Side-chain replacements in a nanobody against a Magnetospirillum protein

The target is a polymerase nucleotidyl transferase domain-containing protein from an unclassified Magnetospirillum.

Target sequence: MAKLDDVLAVLRAHADELRARGVLHAGVFGSVARGEDTGESDVDVAVEFDPAHPVGLFQFVAIERTISDLLGSPVDMIELHEMSRPRFRQAVERDRVDAF

Starting nanobody, numbered sequentially rather than by an antibody scheme: QVQLQESGGGLVAAGGSLRLSCAASGNTFNINKMGWYRQAPGKERELVASIKIDGDARYADSVKGRFTISRDNAKNTVYLAMASLKPEDTAVYYCAARDAFSPDGPARHPEGWNYWGQGTQVTVSS

Modelled complex:
């Protein structure tokens, strides 16, 4: 819970910067969102990209690296998309806590 | 689609070394991470090491300091250098690749990897 709040605060504080790079929405899911992280867990971040702001592979990795640097923790970033497996998407949406 | 082909497995004495290779071919444009899983008989697949296209590498605790993952982006090939091998490293080693934009699960789970090789056997004799 304390780590979740810290992660959300950092993401919210940098929301305008992330939006400028094409991140329309961002949230936390997985063990950090459930309060079950072990301190060594990656922070699972779900993002939605702005369709009008194309994000290629290198931009994706750069955004993920930027979030990791801001958080001081390893990040596993995913894009939620209608093409994601329904079970995984449902699990992410069940756990997700939105930053912006 | 993406095809993955492993090589370099085999039989080696304890304390020895092996180097696994995995070549990726096909539509590799969106692959942001490649890695190695292993599966010993009667056990679940476990992530051994992974590496992003920017070179950021991660390791399971059980192999830290003994295994090194690397990649050659020009060849779309990843390598796993395994040193100080132990009998408990005996397993089928699978190469896996993850699409940045269409993952089916978190990278810590096998389900989060879109493409898989056929596996290569590593056997470490005592």

All structures and binding effects here are computed, and would need experiments to confirm them.

Round 1 tries G105L/R108K in CDR3, and predicted binding is about the same. L105 sits against target F88, which glycine only grazed, and K108 forms a salt bridge with target D44. Binder P106 trades F88 for target F29, however, so the leucine may just take over an existing contact. The starting design remains the reference.

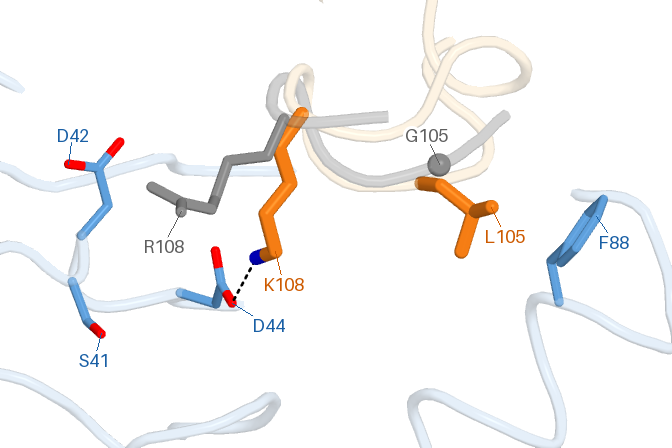
G105L/R108K near target D44 and F88, with old side chains gray, new ones orange and target residues blue. Throughout, dashed lines are the polar contacts of just the one model drawn; only those that persist from model to model count as bonds in the text.

D54E/R58Y, in CDR2, leaves the modelled interface no better or worse. E54 still touches target V61 but swaps the salt bridge to R65 for an awkward spot near acidic E64. Y58 gives up the arginine's contacts with target D42 and P74. These losses cost surprisingly little, but the pair is not kept.

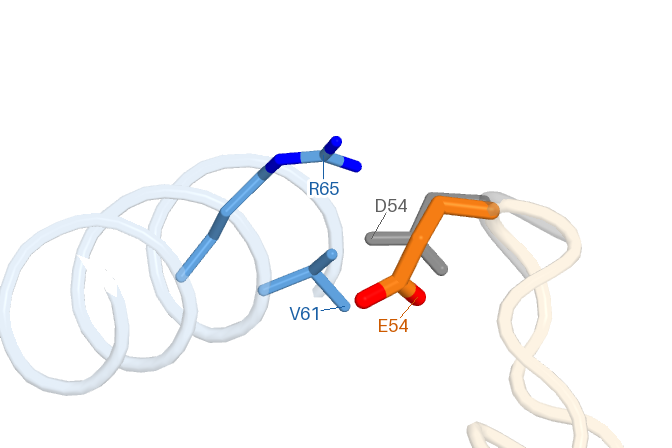
D54E beside target V61 and R65.

A107R/E111Y is predicted to weaken binding. The backbone of binder A107 hydrogen-bonds to target D76, and with arginine that bond disappears, while position 111 makes no lasting contact before or after. The lost bond is a plausible cause, though the replacements are not separated.

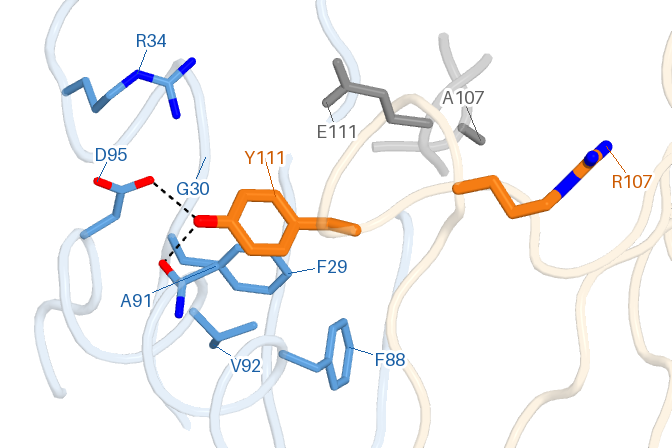
A107R/E111Y near target F29, F88 and A91, with the old binder overlaid on the new pose.

With F101V/G105I, the modelled interface deteriorates sharply. Binder F101 normally lies against target G56, L57 and F60, and the variant cannot be placed reliably at all. Leucine was tolerated at 105, so I suspect the missing aromatic ring, although a β-branched isoleucine could also strain the loop.

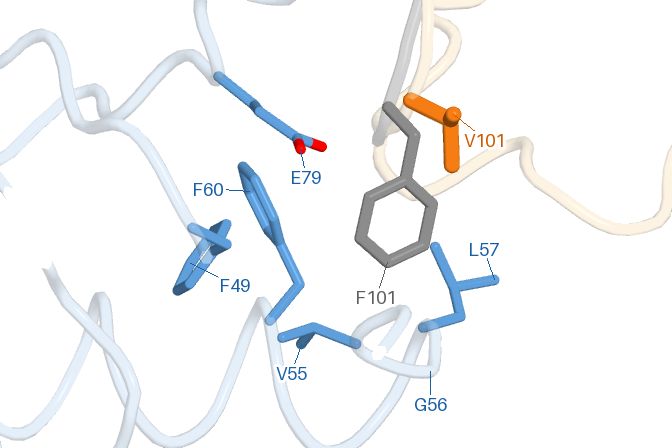
F101V among target V55, G56, L57 and F60.

F101Y alone makes no real difference to predicted binding. The tyrosine keeps target F60 and hydrogen-bonds to the backbone of V55, but lets go of G56 and L57. This looks like an even trade, and the reference keeps phenylalanine.

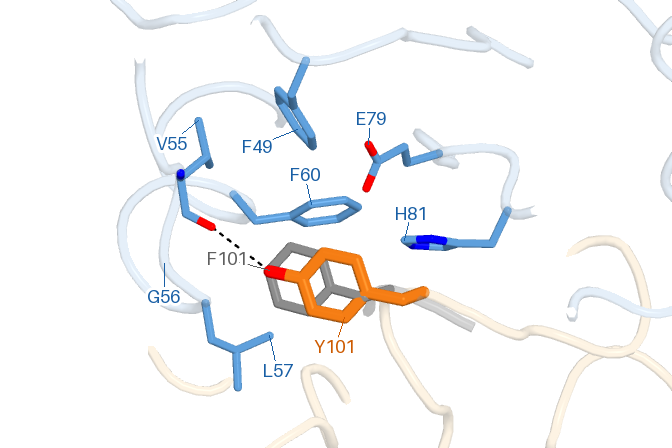
F101Y with target V55, L57 and F60.

Next comes D54E by itself, and the modelled interface holds steady. Glutamate preserves both the contact with target V61 and the salt bridge to R65, so either acid seems to serve. Aspartate stays.

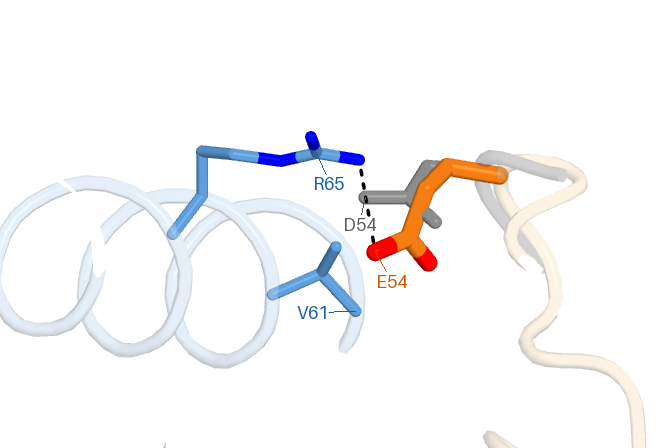
D54E with target V61 and R65.

For N32Y/F101Y, predicted binding is essentially unchanged. In CDR1, Y32 settles against target L57, F60 and V61, which asparagine only brushed. Y101 again bonds to the target's V55 backbone but loses the phenylalanine's hydrophobic contacts. The rings may be competing for one patch, and neither is adopted.

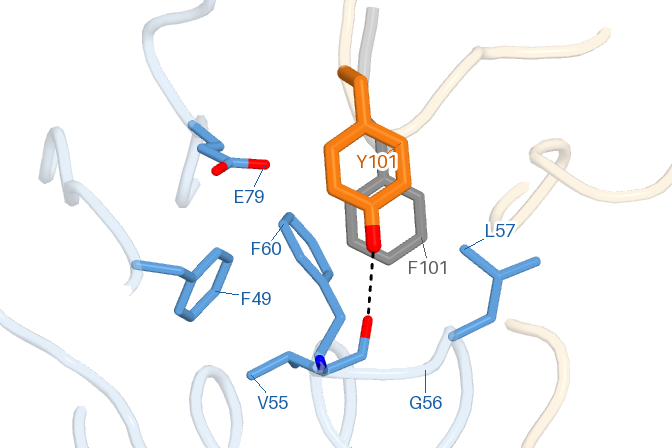
F101Y near target V55, G56, L57 and F60.

N32R/A100Y is predicted to weaken binding. No dependable pose emerges, so there are no new contacts to read. Binder N32 and A100 both sit by target F60, and either a charge on that greasy surface or a large ring in alanine's place could be the trouble.

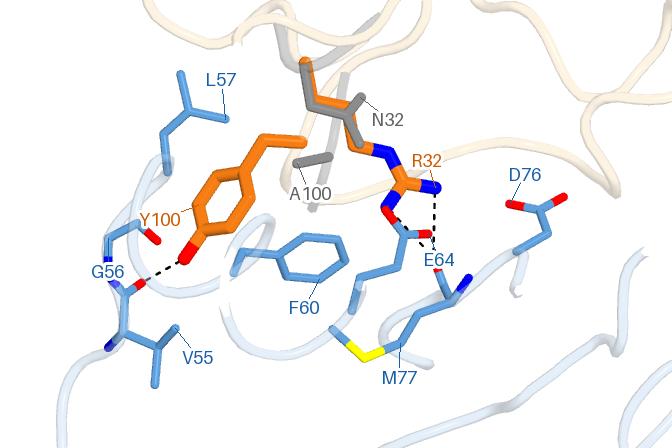
N32R/A100Y around target L57, F60 and E64.

Round 9 makes P103A in CDR3, and the modelled interface improves. Alanine loses the proline's contact with target I78, but binder D104 gains a contact with target S84 and a hydrogen bond to the R85 backbone, while binder E111 forms a salt bridge with R85. Removing the rigid proline probably lets the loop settle differently. This becomes the reference.

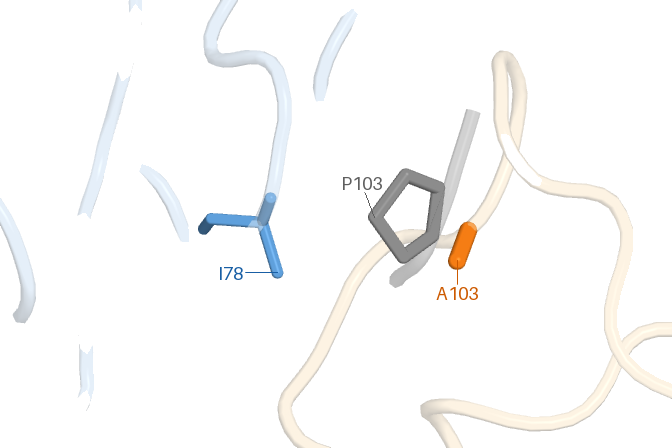
P103A next to target I78.

P106H/A107H is predicted to bind more weakly than the new reference. The histidines hydrogen-bond to target D44 and D76, but P106's contact with target F88 and the backbone bond from 107 to D76 both go, as does the salt bridge from binder R108 to D44. The new bonds apparently do not repay those losses.

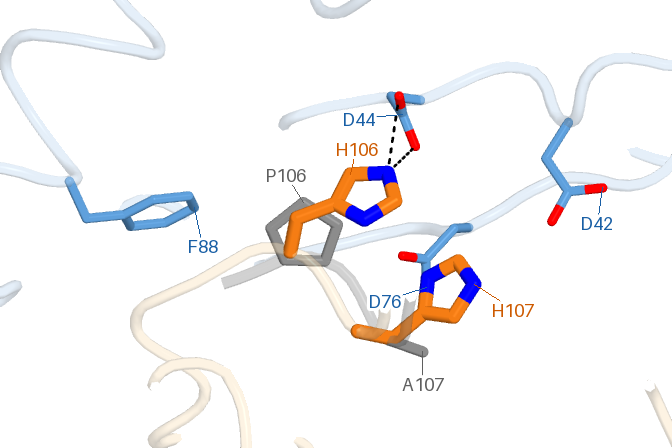
P106H/A107H with target D44, D76 and F88.

With A107S, predicted binding stays level. The small serine keeps the backbone bond to target D76 and adds another through its hydroxyl. Binder D104 replaces P106 against target F88, and binder E111 loses its bridge to R85, which may cancel the gain. The reference stands.

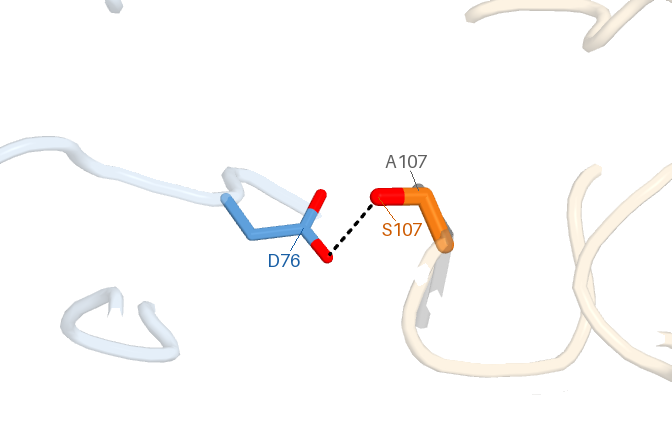
A107S at target D76.

K52V/A107S is predicted to strengthen binding. In CDR2, K52 had a salt bridge to target E64 and a hydrogen bond to the V75 backbone; valine instead nestles against target V61. Binder I53 gains target L57, binder D56 pairs with R65, and S107 bonds to D76 as before. Since serine alone was neutral, K52V appears to make the difference, perhaps because a compact hydrophobe suits this helix face better than a long, charged chain. Both replacements enter the reference.

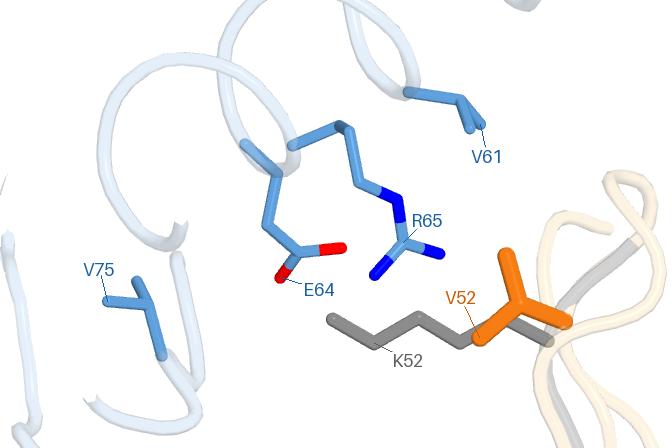
K52V with target V61, E64, R65 and V75.

The modelled interface improves with D56Y/H109W. Y56 in CDR2 loses the salt bridge to target R65 but still lies against it, a familiar arrangement for an aromatic ring and an arginine. W109 in CDR3 covers target R87, F88 and A91, where histidine had no stable contact. Either could contribute, and both are carried forward.

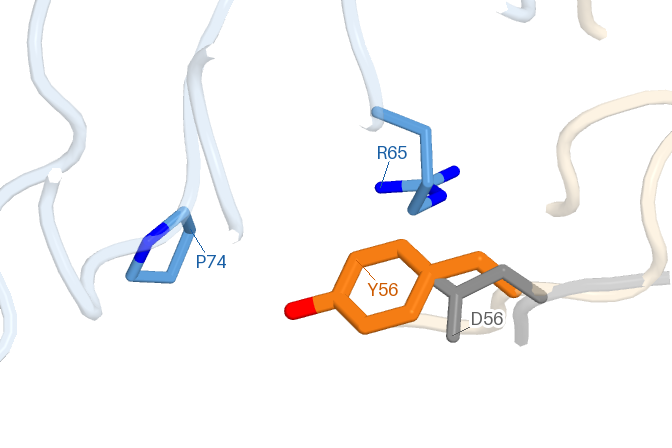
D56Y beside target R65 and P74.

W109D then leaves predicted binding roughly where it is. Aspartate loses all the tryptophan's contacts, while binder D104 picks up target M83 and binder E111 touches R85. So W109 seems dispensable, which hints that Y56 mattered more in the previous round, unless these rearrangements compensate. The reference retains tryptophan.

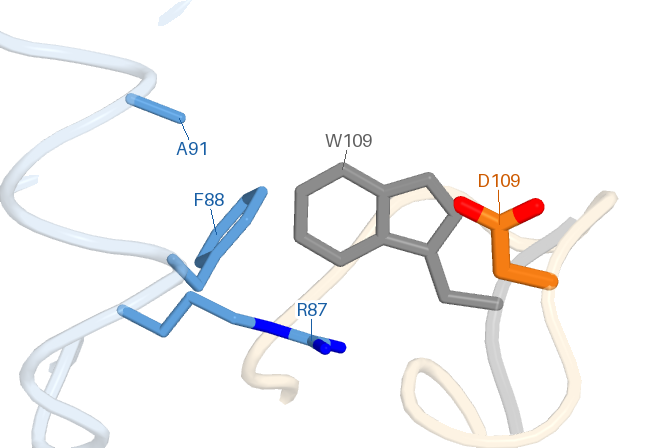
W109D near target R87, F88 and A91.

With P106S, the modelled interface deteriorates. In this reference P106 rests on target I78, and serine finds no partner. Binder S107 also loses its backbone bond to target D76, and binder D104 its hold on F88 and the R85 backbone. Unlike the proline at 103, this one seems to hold CDR3 in a useful shape.

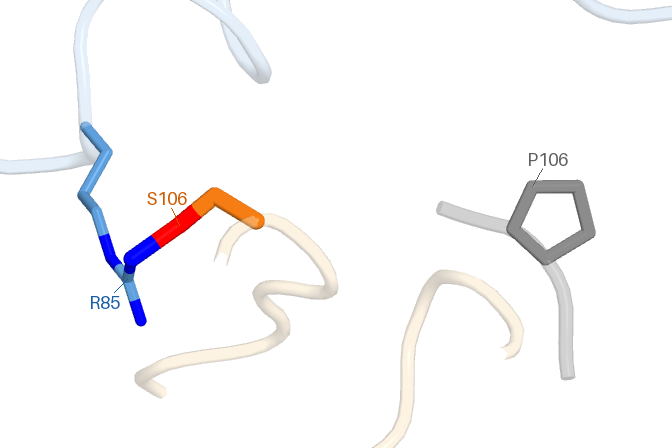
P106S near target R85, with the old binder overlaid on the new pose.

F29W/E111K is predicted to weaken binding greatly. The whole pose shifts: binder position 29 in CDR1, formerly just skimming target L57, now meets R85, R87 and A91, and K111 pairs with target E40 where glutamate paired with R87. Binder D104 comes away from R85. Either the bulk or the charge reversal could drive the move.

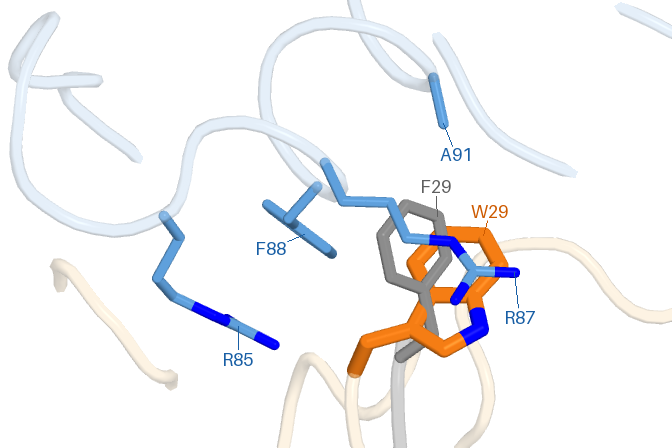
F29W near target R85, R87 and A91, with the old binder overlaid on the new pose.

For V52Q/I53W, predicted binding weakens. Glutamine hardly reaches target V61, and tryptophan keeps L57 and F58 but loses the isoleucine's contact with V61. Both positions thus relax their grip on the same residue, suggesting that branched aliphatic side chains fit here better.

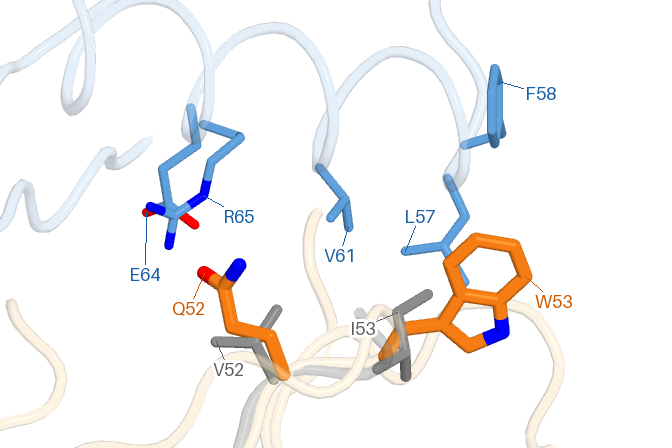
V52Q/I53W against target L57, F58 and V61.

D54Y/D104T makes the modelled interface deteriorate badly. Y54 trades target V61 and the R65 salt bridge for F58 and a backbone hydrogen bond to R65, while binder I53 loses F58 and V61. T104 still touches target R85 but lacks the aspartate's hydrogen bonds to S84 and R85. Both CDR2 and CDR3 are disturbed, so the blame cannot be assigned to one.

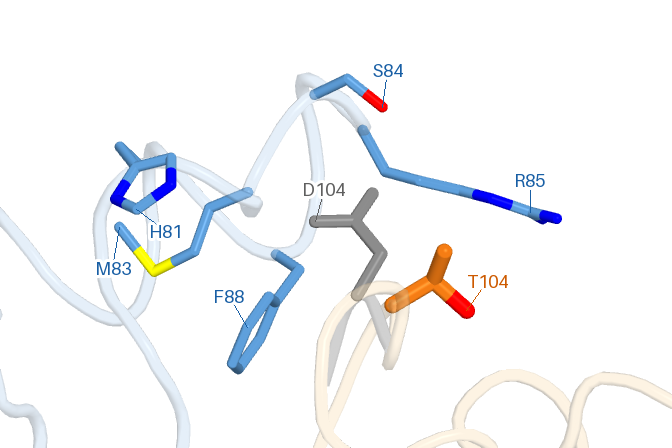
D104T with target S84, R85 and F88.

The best design overall carries K52V/D56Y/P103A/A107S/H109W. It has a confidently modelled interface and is predicted to bind far more strongly than the start.

Final sequence: QVQLQESGGGLVAAGGSLRLSCAASGNTFNINKMGWYRQAPGKERELVASIVIDGYARYADSVKGRFTISRDNAKNTVYLAMASLKPEDTAVYYCAARDAFSADGPSRWPEGWNYWGQGTQVTVSS

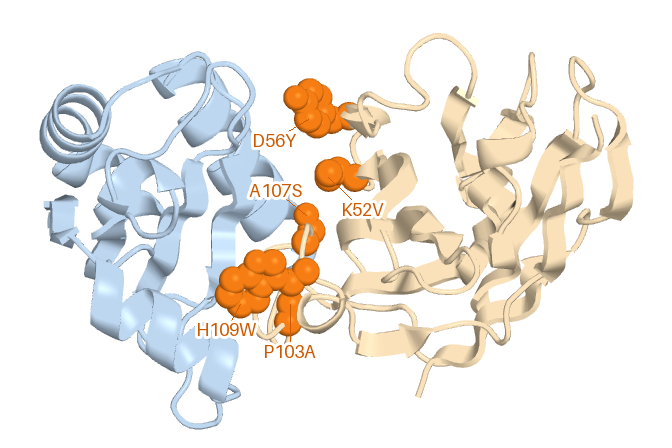
The final complex, with the target pale blue, the binder pale orange and side chains that differ from the start as orange spheres.

The predictions favor hydrophobic cover for the target's L57, F58, F60 and V61: branched side chains at binder 52 and 53, alanine at 100, and an aromatic ring at 101. Target R65 is served by an acid at binder 54, with tyrosine alongside at 56. In CDR3 they favor alanine over proline at 103, aspartate at 104 for target S84 and R85, proline at 106 against I78, and a small residue at 107 whose backbone can reach D76. Binder K33, R58, R98 and R108 complement the target's D42, D44 and D76, though R58 appears replaceable, as does W109.

What to avoid, going by the same models, is shrinking 101, putting bulk at 107, removing P106, replacing the acids at 54 and 104 together, or combining a larger residue at 29 with a positive charge at 111. Most of these warnings come from paired replacements, so they are less certain for any single position.